# Shaping a minibinder against the thioesterase FadM

The target was FadM from Paracoccaceae, an acyl-CoA thioesterase. Its binding site comprised an exposed β-strand edge and the neighboring surface of helices and loops. A 63-residue minibinder laid its strand along that edge and rested its second and third helices beside it.

Target sequence: MQPMRFIVGSRDCDELGHLNVSGYIYYCNRAGSAFMRDIGWPPGQGNGGRRYSFAAVHVVSDYLAEVREGQAILVRAGVAKIGGKSVTFDNRITLEDGTPVFRSLWKSALMDLDTRRAVEVPDDLRSALEVGLVARYWGK

Starting binder: MSFRLEVDLSGLNEEMDKEFEKALEENPEFKEYLKKNGLSTKNPSPYEKQFYLIMYKFWKKMQ

Structure prediction before any mutation:
């Protein structure tokens, strides 16, 4: 998947000019939403008439380096694992030179928006998500 | 300096609306952060609420 590029703005930073803790997550969500739209499954909207959405159940984030206002970042949305009723998303941020600054794993249940229950990942969604499976060659 | 933060959301869905409203009401600086980034807090979708609440939980751990 092609990364999304952002310039970190002052509105994303704390008083010291560093990207705040929530800002890393914000940029990852923008890339994740774009990834889901690109594979035909826009957030909050069914594919094939199904009203499904992912609900995060566990999020772990590694803050590997500080990012300052004005720096460019590359954000990669990916898929670490496709389970039965869940998907683990793998989001990474680097500087343009490849320096790792952030990694986040999001275990998410696939929820039916009408019944509010977890459902099996259907075969068409599973196949769509497979294009985003991170190889171990992200290797960082 | 590197560090790890994590949140468990497995019980959240039933209380998400209440937790979201409480987070914004009790933390005006976080509400202002969302506004500065062009993120509307008026009538957010369930997906948006979840996302903002996750951002809040990580932000709160650093307060």
């Amino acid at each position: 998947m092609q990364p999304m590029r952002f310039i970190v703005g002052s509105r994303d930073c704390d008083e010291l000019g560093h990207l705040n803790v929530s800002g890393y997550i914000y940029y990852c969500n923008r890339a994740g939403s774009a990834f889901m739209r690109d594979i035909g499954w826009p957030p909050g909207q069914g594919n094939g008439g199904r009203r499904y959405s992912f609900a995060a159940v566990h999020v772990v984030s590694d803050y590997l380096a500080e990012v300052r206002e004005g720096q460019a970042i590359l954000v990669r949305a990916g898929v670490a694992k496709i389970g039965g009723k869940s998907v683990t998303f793998d989001n990474r941020i680097t500087l343009e030179d490849g320096t790792p600054v952030f990694r986040s794993l999001w275990k998410s249940a696939l929820m039916d928006l009408d019944t509010r229950r977890a459902v099996e990942v259907p075969d068409d969604l599973r196949s769509a998500l497979e294009v985003g499976l991170v190889a171990r060659y992200w290797g960082k | 300096m590197s560090f790890r933060l994590e949140v468990d959301l497995s019980g959240l869905n039933e209380e998400m609306d209440k937790e979201f409203e409480k987070a914004l009401e009790e933390n005006p600086e976080f509400k202002e952060y969302l506004k500065k980034n062009g993120l509307s807090t008026k009538n957010p979708s369930p997906y948006e609420k979840q996302f903002y609440l996750i951002m809040y939980k990580f932000w709160k751990k650093m307060q």

Every structure and binding outcome described here was computed, not measured. Each variant carried one swap in the binder and was compared with the incumbent, the best design up to that point.

## The paired strand and the third helix

The swap p.Met55Arg changed a third-helix residue that lay against target Ser22, Ile25 and Tyr26, with a backbone hydrogen bond to Ser22. Its predicted effect on binding, relative to the incumbent, was a sharp reduction. No reliable pose emerged, probably because a charged group suited this largely nonpolar patch poorly.

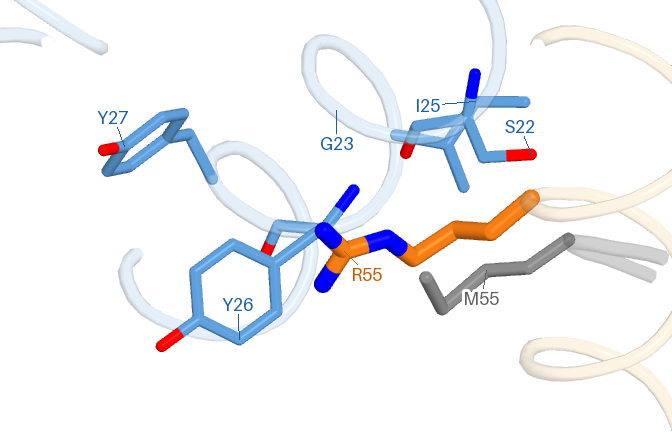
The p.Met55Arg variant overlaid on the earlier pose, with the old side chain gray, the new one orange, and target residues including Ser22, Ile25 and Tyr26 blue. The close-ups each come from a single predicted structure, whose polar contacts are dashed; the description keeps to bonds found in a majority of the models.

In p.Val7Glu, the original strand valine paired its backbone with target Val59 and leaned on that residue. The binder bearing this swap was predicted to stick far worse than the incumbent. Its placement became uncertain; glutamate likely put charge where a compact nonpolar group had fitted.

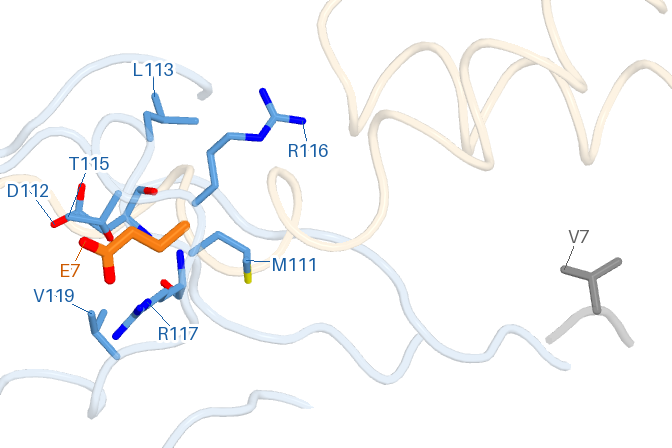
The p.Val7Glu variant overlaid on the earlier pose, with target Met111, Leu113 and Arg116.

The swap p.Phe3Asn removed a ring that rested on target Tyr63, from a residue also paired with the Tyr63 backbone. The prediction called for reduced binding. The complex was poorly defined. Since asparagine could offer the same backbone bonding, the missing ring was the likelier cause.

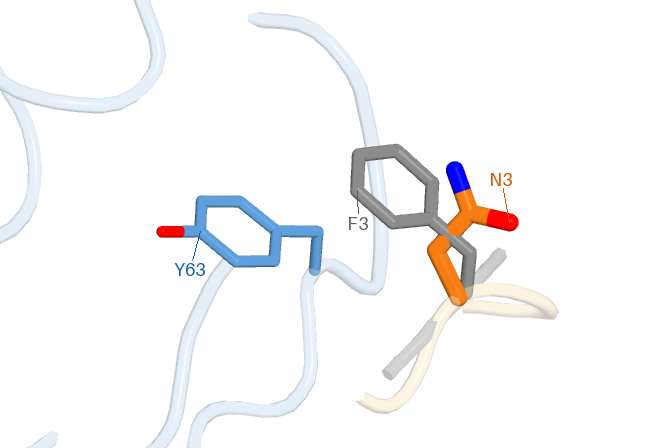
The p.Phe3Asn swap beside target Tyr63.

For p.Arg4His, the outgoing arginine touched target Val60 and formed a salt bridge with Asp62. Computed affinity was lower than the incumbent's. No dependable contacts could be assigned, but histidine, shorter and mostly neutral, probably could not sustain the bridge.

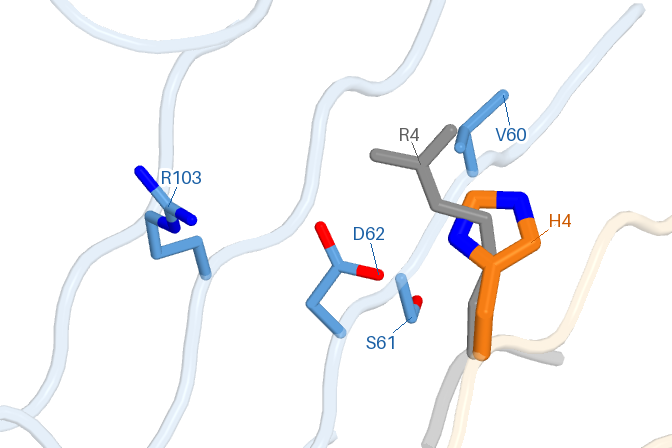
The p.Arg4His swap with target Val60 and Asp62.

The swap p.Gln50Val replaced a third-helix glutamine that touched target Ala55 and Ala56 and hydrogen-bonded to the backbone of Phe54 and Ala56. With it applied, modelled binding was reduced. The pose was uncertain, plausibly because valine had no polar side chain to offer the target's backbone.

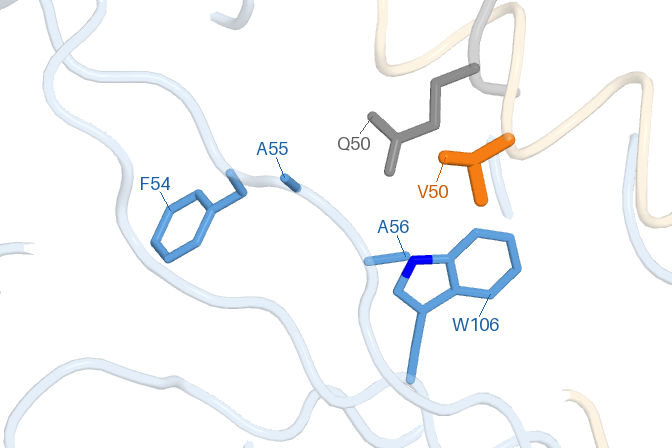
The p.Gln50Val swap with target Phe54, Ala55 and Ala56.

In p.Phe58Asp, the original ring spanned target Val21, Ile25, Val59, Ser61 and Tyr63. After this swap, affinity was expected to fall steeply. The binder found no settled position. A small carboxylate presumably left this hydrophobic hollow unfilled and was costly to remove from water.

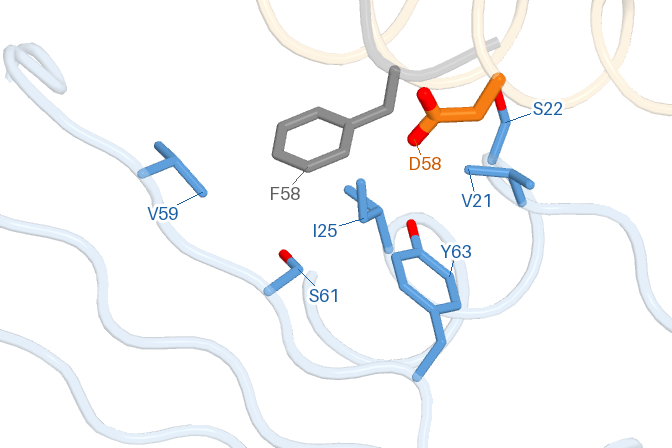
The p.Phe58Asp variant overlaid on the earlier pose, with target Val21, Ile25, Val59 and Tyr63.

## The strand and its adjoining loop

The swap p.Ser10Tyr altered a loop residue whose backbone bonded to that of target Val57. Its predicted effect was to improve binding, and the variant became the incumbent. Tyr10 itself made no lasting contact, but binder Asp8 and the Val7 backbone gained hydrogen bonds to target His58, and binder Leu12 reached target Ala55. Binder Asn13 and Met55 lost backbone bonds to target Arg116 and Ser22, respectively, and binder Tyr33 left target Asp12. The benefit seemed indirect, perhaps arising from a reshaped loop.

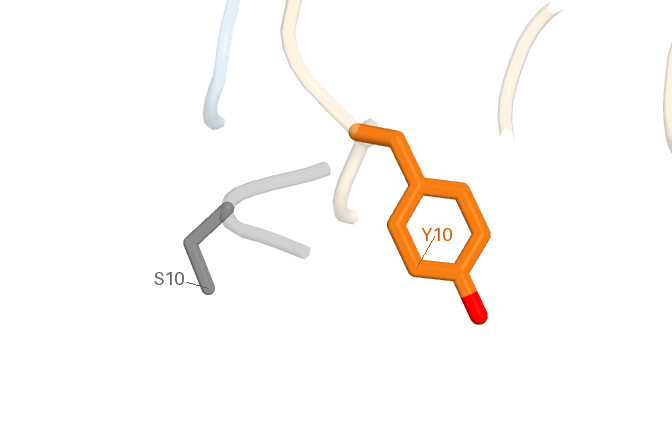
The p.Ser10Tyr swap, with the old binder overlaid on the new pose and no target residue near enough to draw.

With p.Val7Leu, a longer side chain replaced the valine that touched target Val59 and bonded through its backbone to His58 and Val59. This binder was predicted to hold less well than the incumbent. The backbone bonds survived, but the packing against Val59 did not. Together with the glutamate result, this suggested a preference for a compact, β-branched residue, a shape well suited to strands.

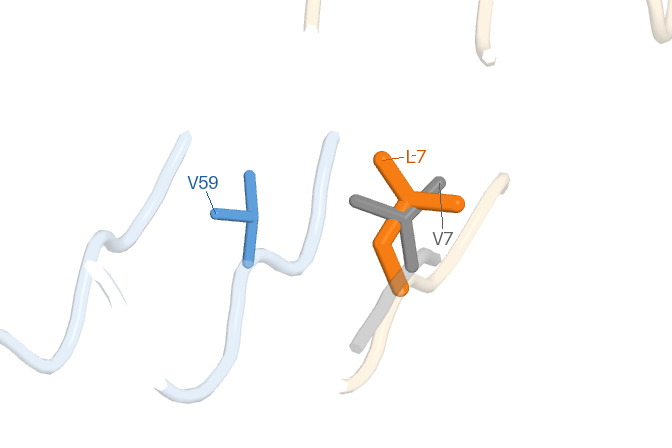
The p.Val7Leu swap beside target Val59.

In p.Leu12Ile, the original loop leucine contacted target Ala55 and Met111, with a backbone hydrogen bond to Arg116. The predicted verdict was enhanced binding, so the swap was carried forward alongside Tyr10. Ile12 kept the packing and added target Leu113, although the Arg116 bond disappeared and binder Gln50 stopped packing against target Ala56. Branching nearer the backbone may have fitted this nonpolar patch better.

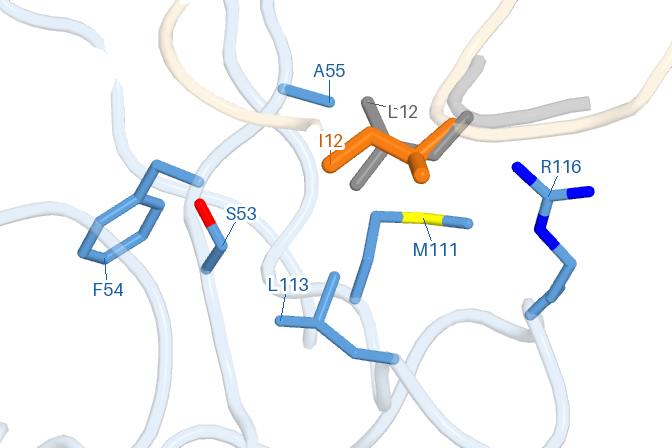
The p.Leu12Ile swap with target Ala55, Met111, Leu113 and Arg116.

## The helices and the strand's far end

The swap p.Tyr47Leu replaced a third-helix tyrosine that hydrogen-bonded to target Asn29 and Ser33 and lay against Pro43 and Gly44. Modelled affinity was far lower than the incumbent's. Leu47 touched target Pro43 and Ser53, and binder Gln50 regained its packing with target Ala56, but these contacts apparently could not replace the tyrosine's hydrogen bonds.

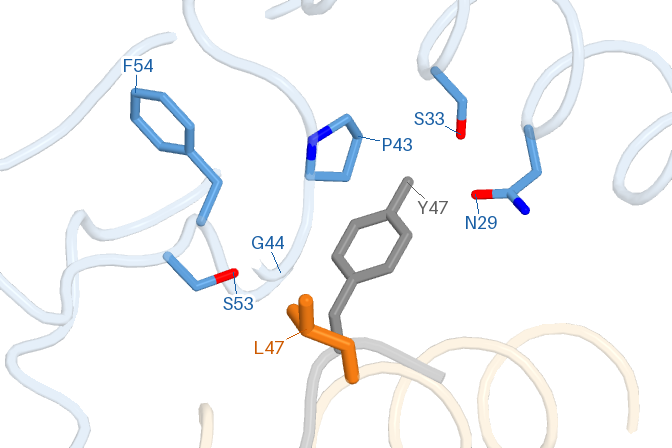
The p.Tyr47Leu swap with target Asn29, Ser33, Pro43 and Ser53.

For p.Leu9Tyr, the outgoing leucine sat against target Ala56 and Val57 and paired with the Val57 backbone. With the swap in place, predicted binding was greatly reduced. Tyr9 retained the Val57 contacts but lost Ala56, and binder Val7 lost its bond to target His58. The larger ring may have disturbed the strand's fit.

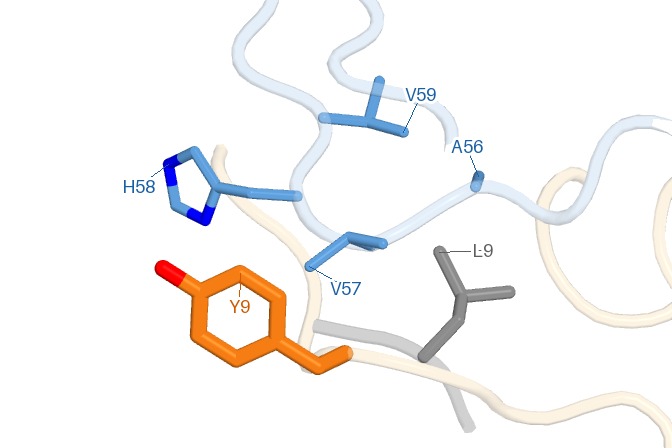
The p.Leu9Tyr swap with target Ala56, Val57 and His58.

The swap p.Glu14Met changed a first-helix residue that only grazed target Arg116. Affinity was expected to drop sharply as a result. Met14 was just as peripheral, yet binder Asp8 lost its bond to target His58, and binder Ile12 left target Ala55 and Leu113. Binder Tyr10, Asn13 and Lys36 gained contacts with target Val57, Ala56 and Arg11, respectively. The residue's own contacts did not explain the result; a shifted loop might have.

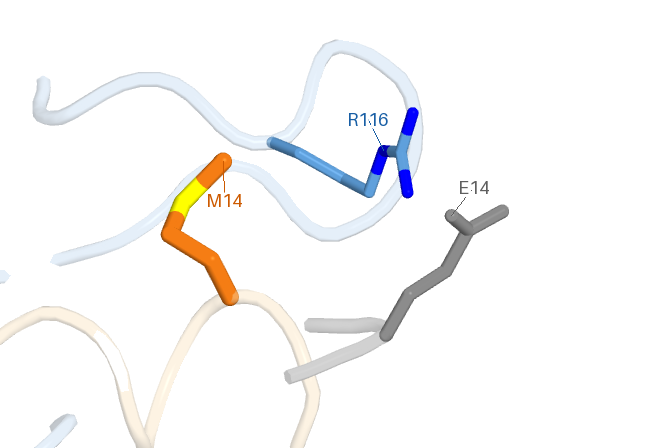
The p.Glu14Met swap near target Arg116, with the old binder overlaid on the new pose.

In p.Asp8Ala, the original aspartate hydrogen-bonded to target His58. What the swap did to modelled binding was weaken it greatly. Ala8 merely brushed target Val57, while binder Glu6 lost its packing with His58 and binder Val7 its bond to it. Binder Phe51 also left target Tyr26, though binder Gln50 regained packing with target Ala56. The aspartate probably helped organize the contacts around His58.

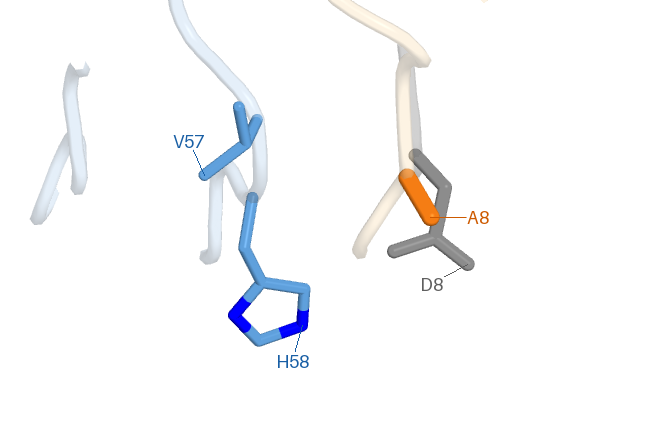
The p.Asp8Ala swap with target Val57 and His58.

The swap p.Glu29Asp shortened a second-helix residue with no persistent target contact. The resulting binder was predicted to stick about as well as the incumbent, which was retained. Asp29 also stayed clear of the target, and keeping the charge presumably left little changed.

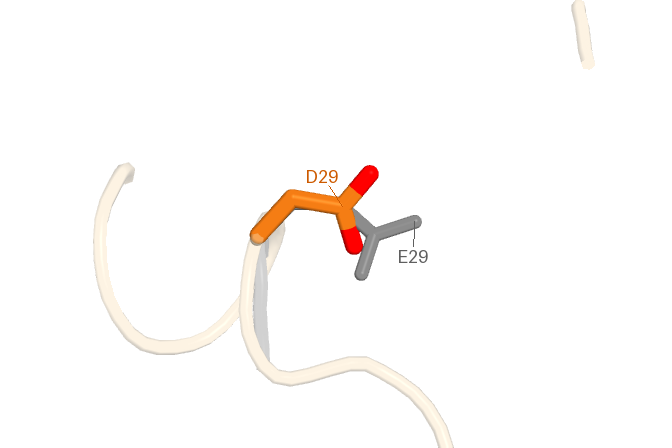
The p.Glu29Asp swap, with no target residue near enough to draw.

## Polar contacts across the interface

In p.Gln50Asn, the incumbent's glutamine touched target Ala55 and hydrogen-bonded to the Ala56 backbone. The prediction called for enhanced binding, making this variant the incumbent. Asn50 preserved those contacts, and both it and binder Ile54 gained packing against target Ala56, while binder Ile12 lost target Leu113. Unlike valine, the shorter amide apparently allowed a closer fit without giving up the hydrogen bond.

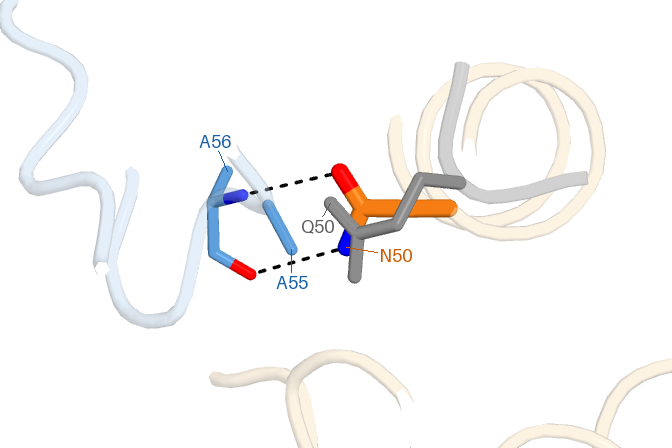
The p.Gln50Asn swap with target Ala55 and Ala56.

The swap p.Asp17Glu lengthened a first-helix side chain that formed a salt bridge with target Arg116. Computed affinity was much lower than the incumbent's. No trustworthy pose remained. Because the charge was unchanged, reach or geometry was the likely issue.

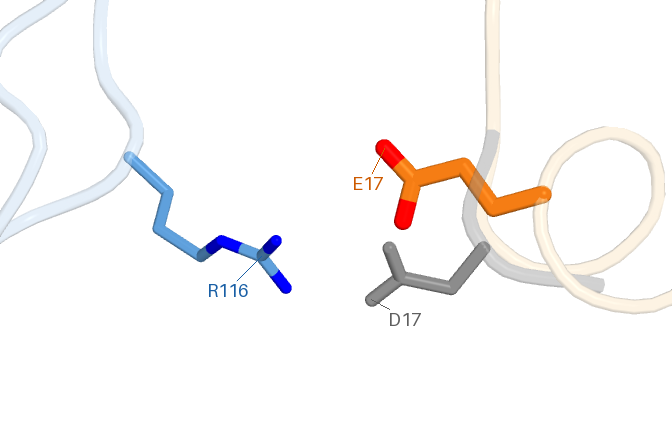
The p.Asp17Glu variant overlaid on the earlier pose, with target Arg116.

For p.Glu6Met, the outgoing strand glutamate hydrogen-bonded to target His58 and lay across His58 and Val60. With methionine there, predicted binding was severely reduced. The binder could not be placed reliably, suggesting that a side chain of similar length was no substitute for the carboxylate.

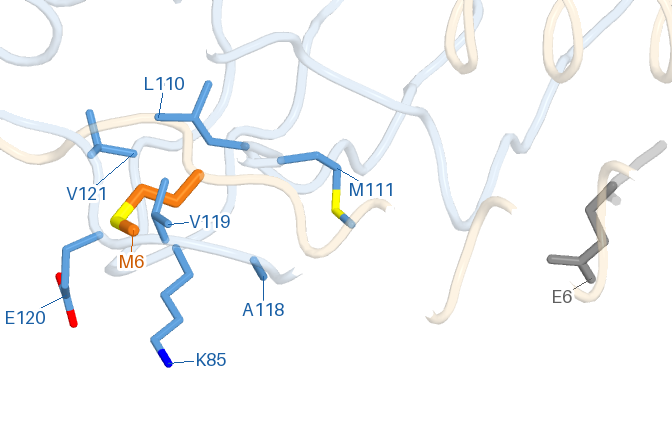
The p.Glu6Met variant overlaid on the earlier pose, with target Lys85, Met111 and Val119.

The swap p.Tyr47Asp replaced the tyrosine that bonded to target Asn29 and Ser33 and covered Pro43 and Gly44. In this case, affinity was expected to decrease greatly. The arrangement of the complex was unresolved. Read alongside leucine, aspartate suggested that the position needed both a ring's reach and a polar tip.

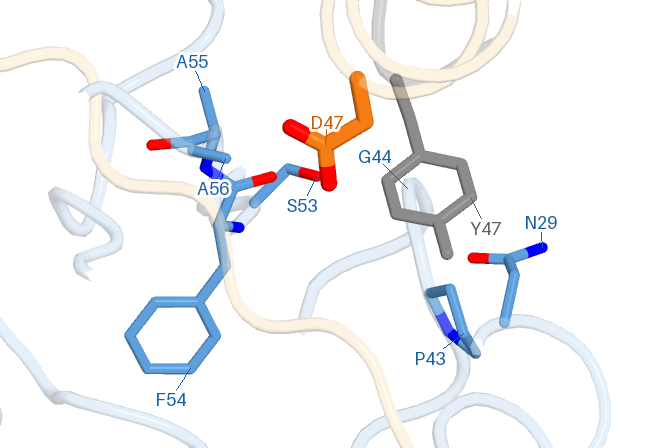
The p.Tyr47Asp variant overlaid on the earlier pose, with target Asn29, Pro43 and Gly44.

## The interface as a whole

The best design overall was p.Ser10Tyr+p.Leu12Ile+p.Gln50Asn, predicted to bind far better than the start, with a confidently modelled interface.

Final binder: MSFRLEVDLYGINEEMDKEFEKALEENPEFKEYLKKNGLSTKNPSPYEKNFYLIMYKFWKKMQ

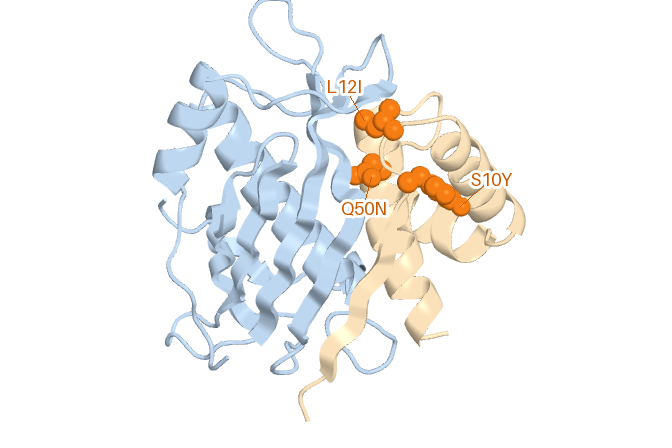
The final complex, with the target pale blue, the binder pale orange and the changed side chains as orange spheres.

The predictions favored a binder strand paired along target Val57 to Tyr63. It carried an aromatic ring at position 3, arginine at 4 for target Asp62, acidic residues at 6 and 8 for target His58, compact valine at 7 and leucine at 9. Beyond the strand, they favored tyrosine at 10, apparently indirectly, isoleucine at 12 against target Ala55 and Met111, glutamate at 14, and short aspartate at 17 for target Arg116.

On the binder's third helix, they favored tyrosine at 47, a short amide at 50, and large nonpolar side chains at 55 and 58. They disfavored charge in the hydrophobic contacts, extra bulk at 7 or 9, a longer acid at 17, and removal of side chains that supplied the target with hydrogen bonds or salt bridges.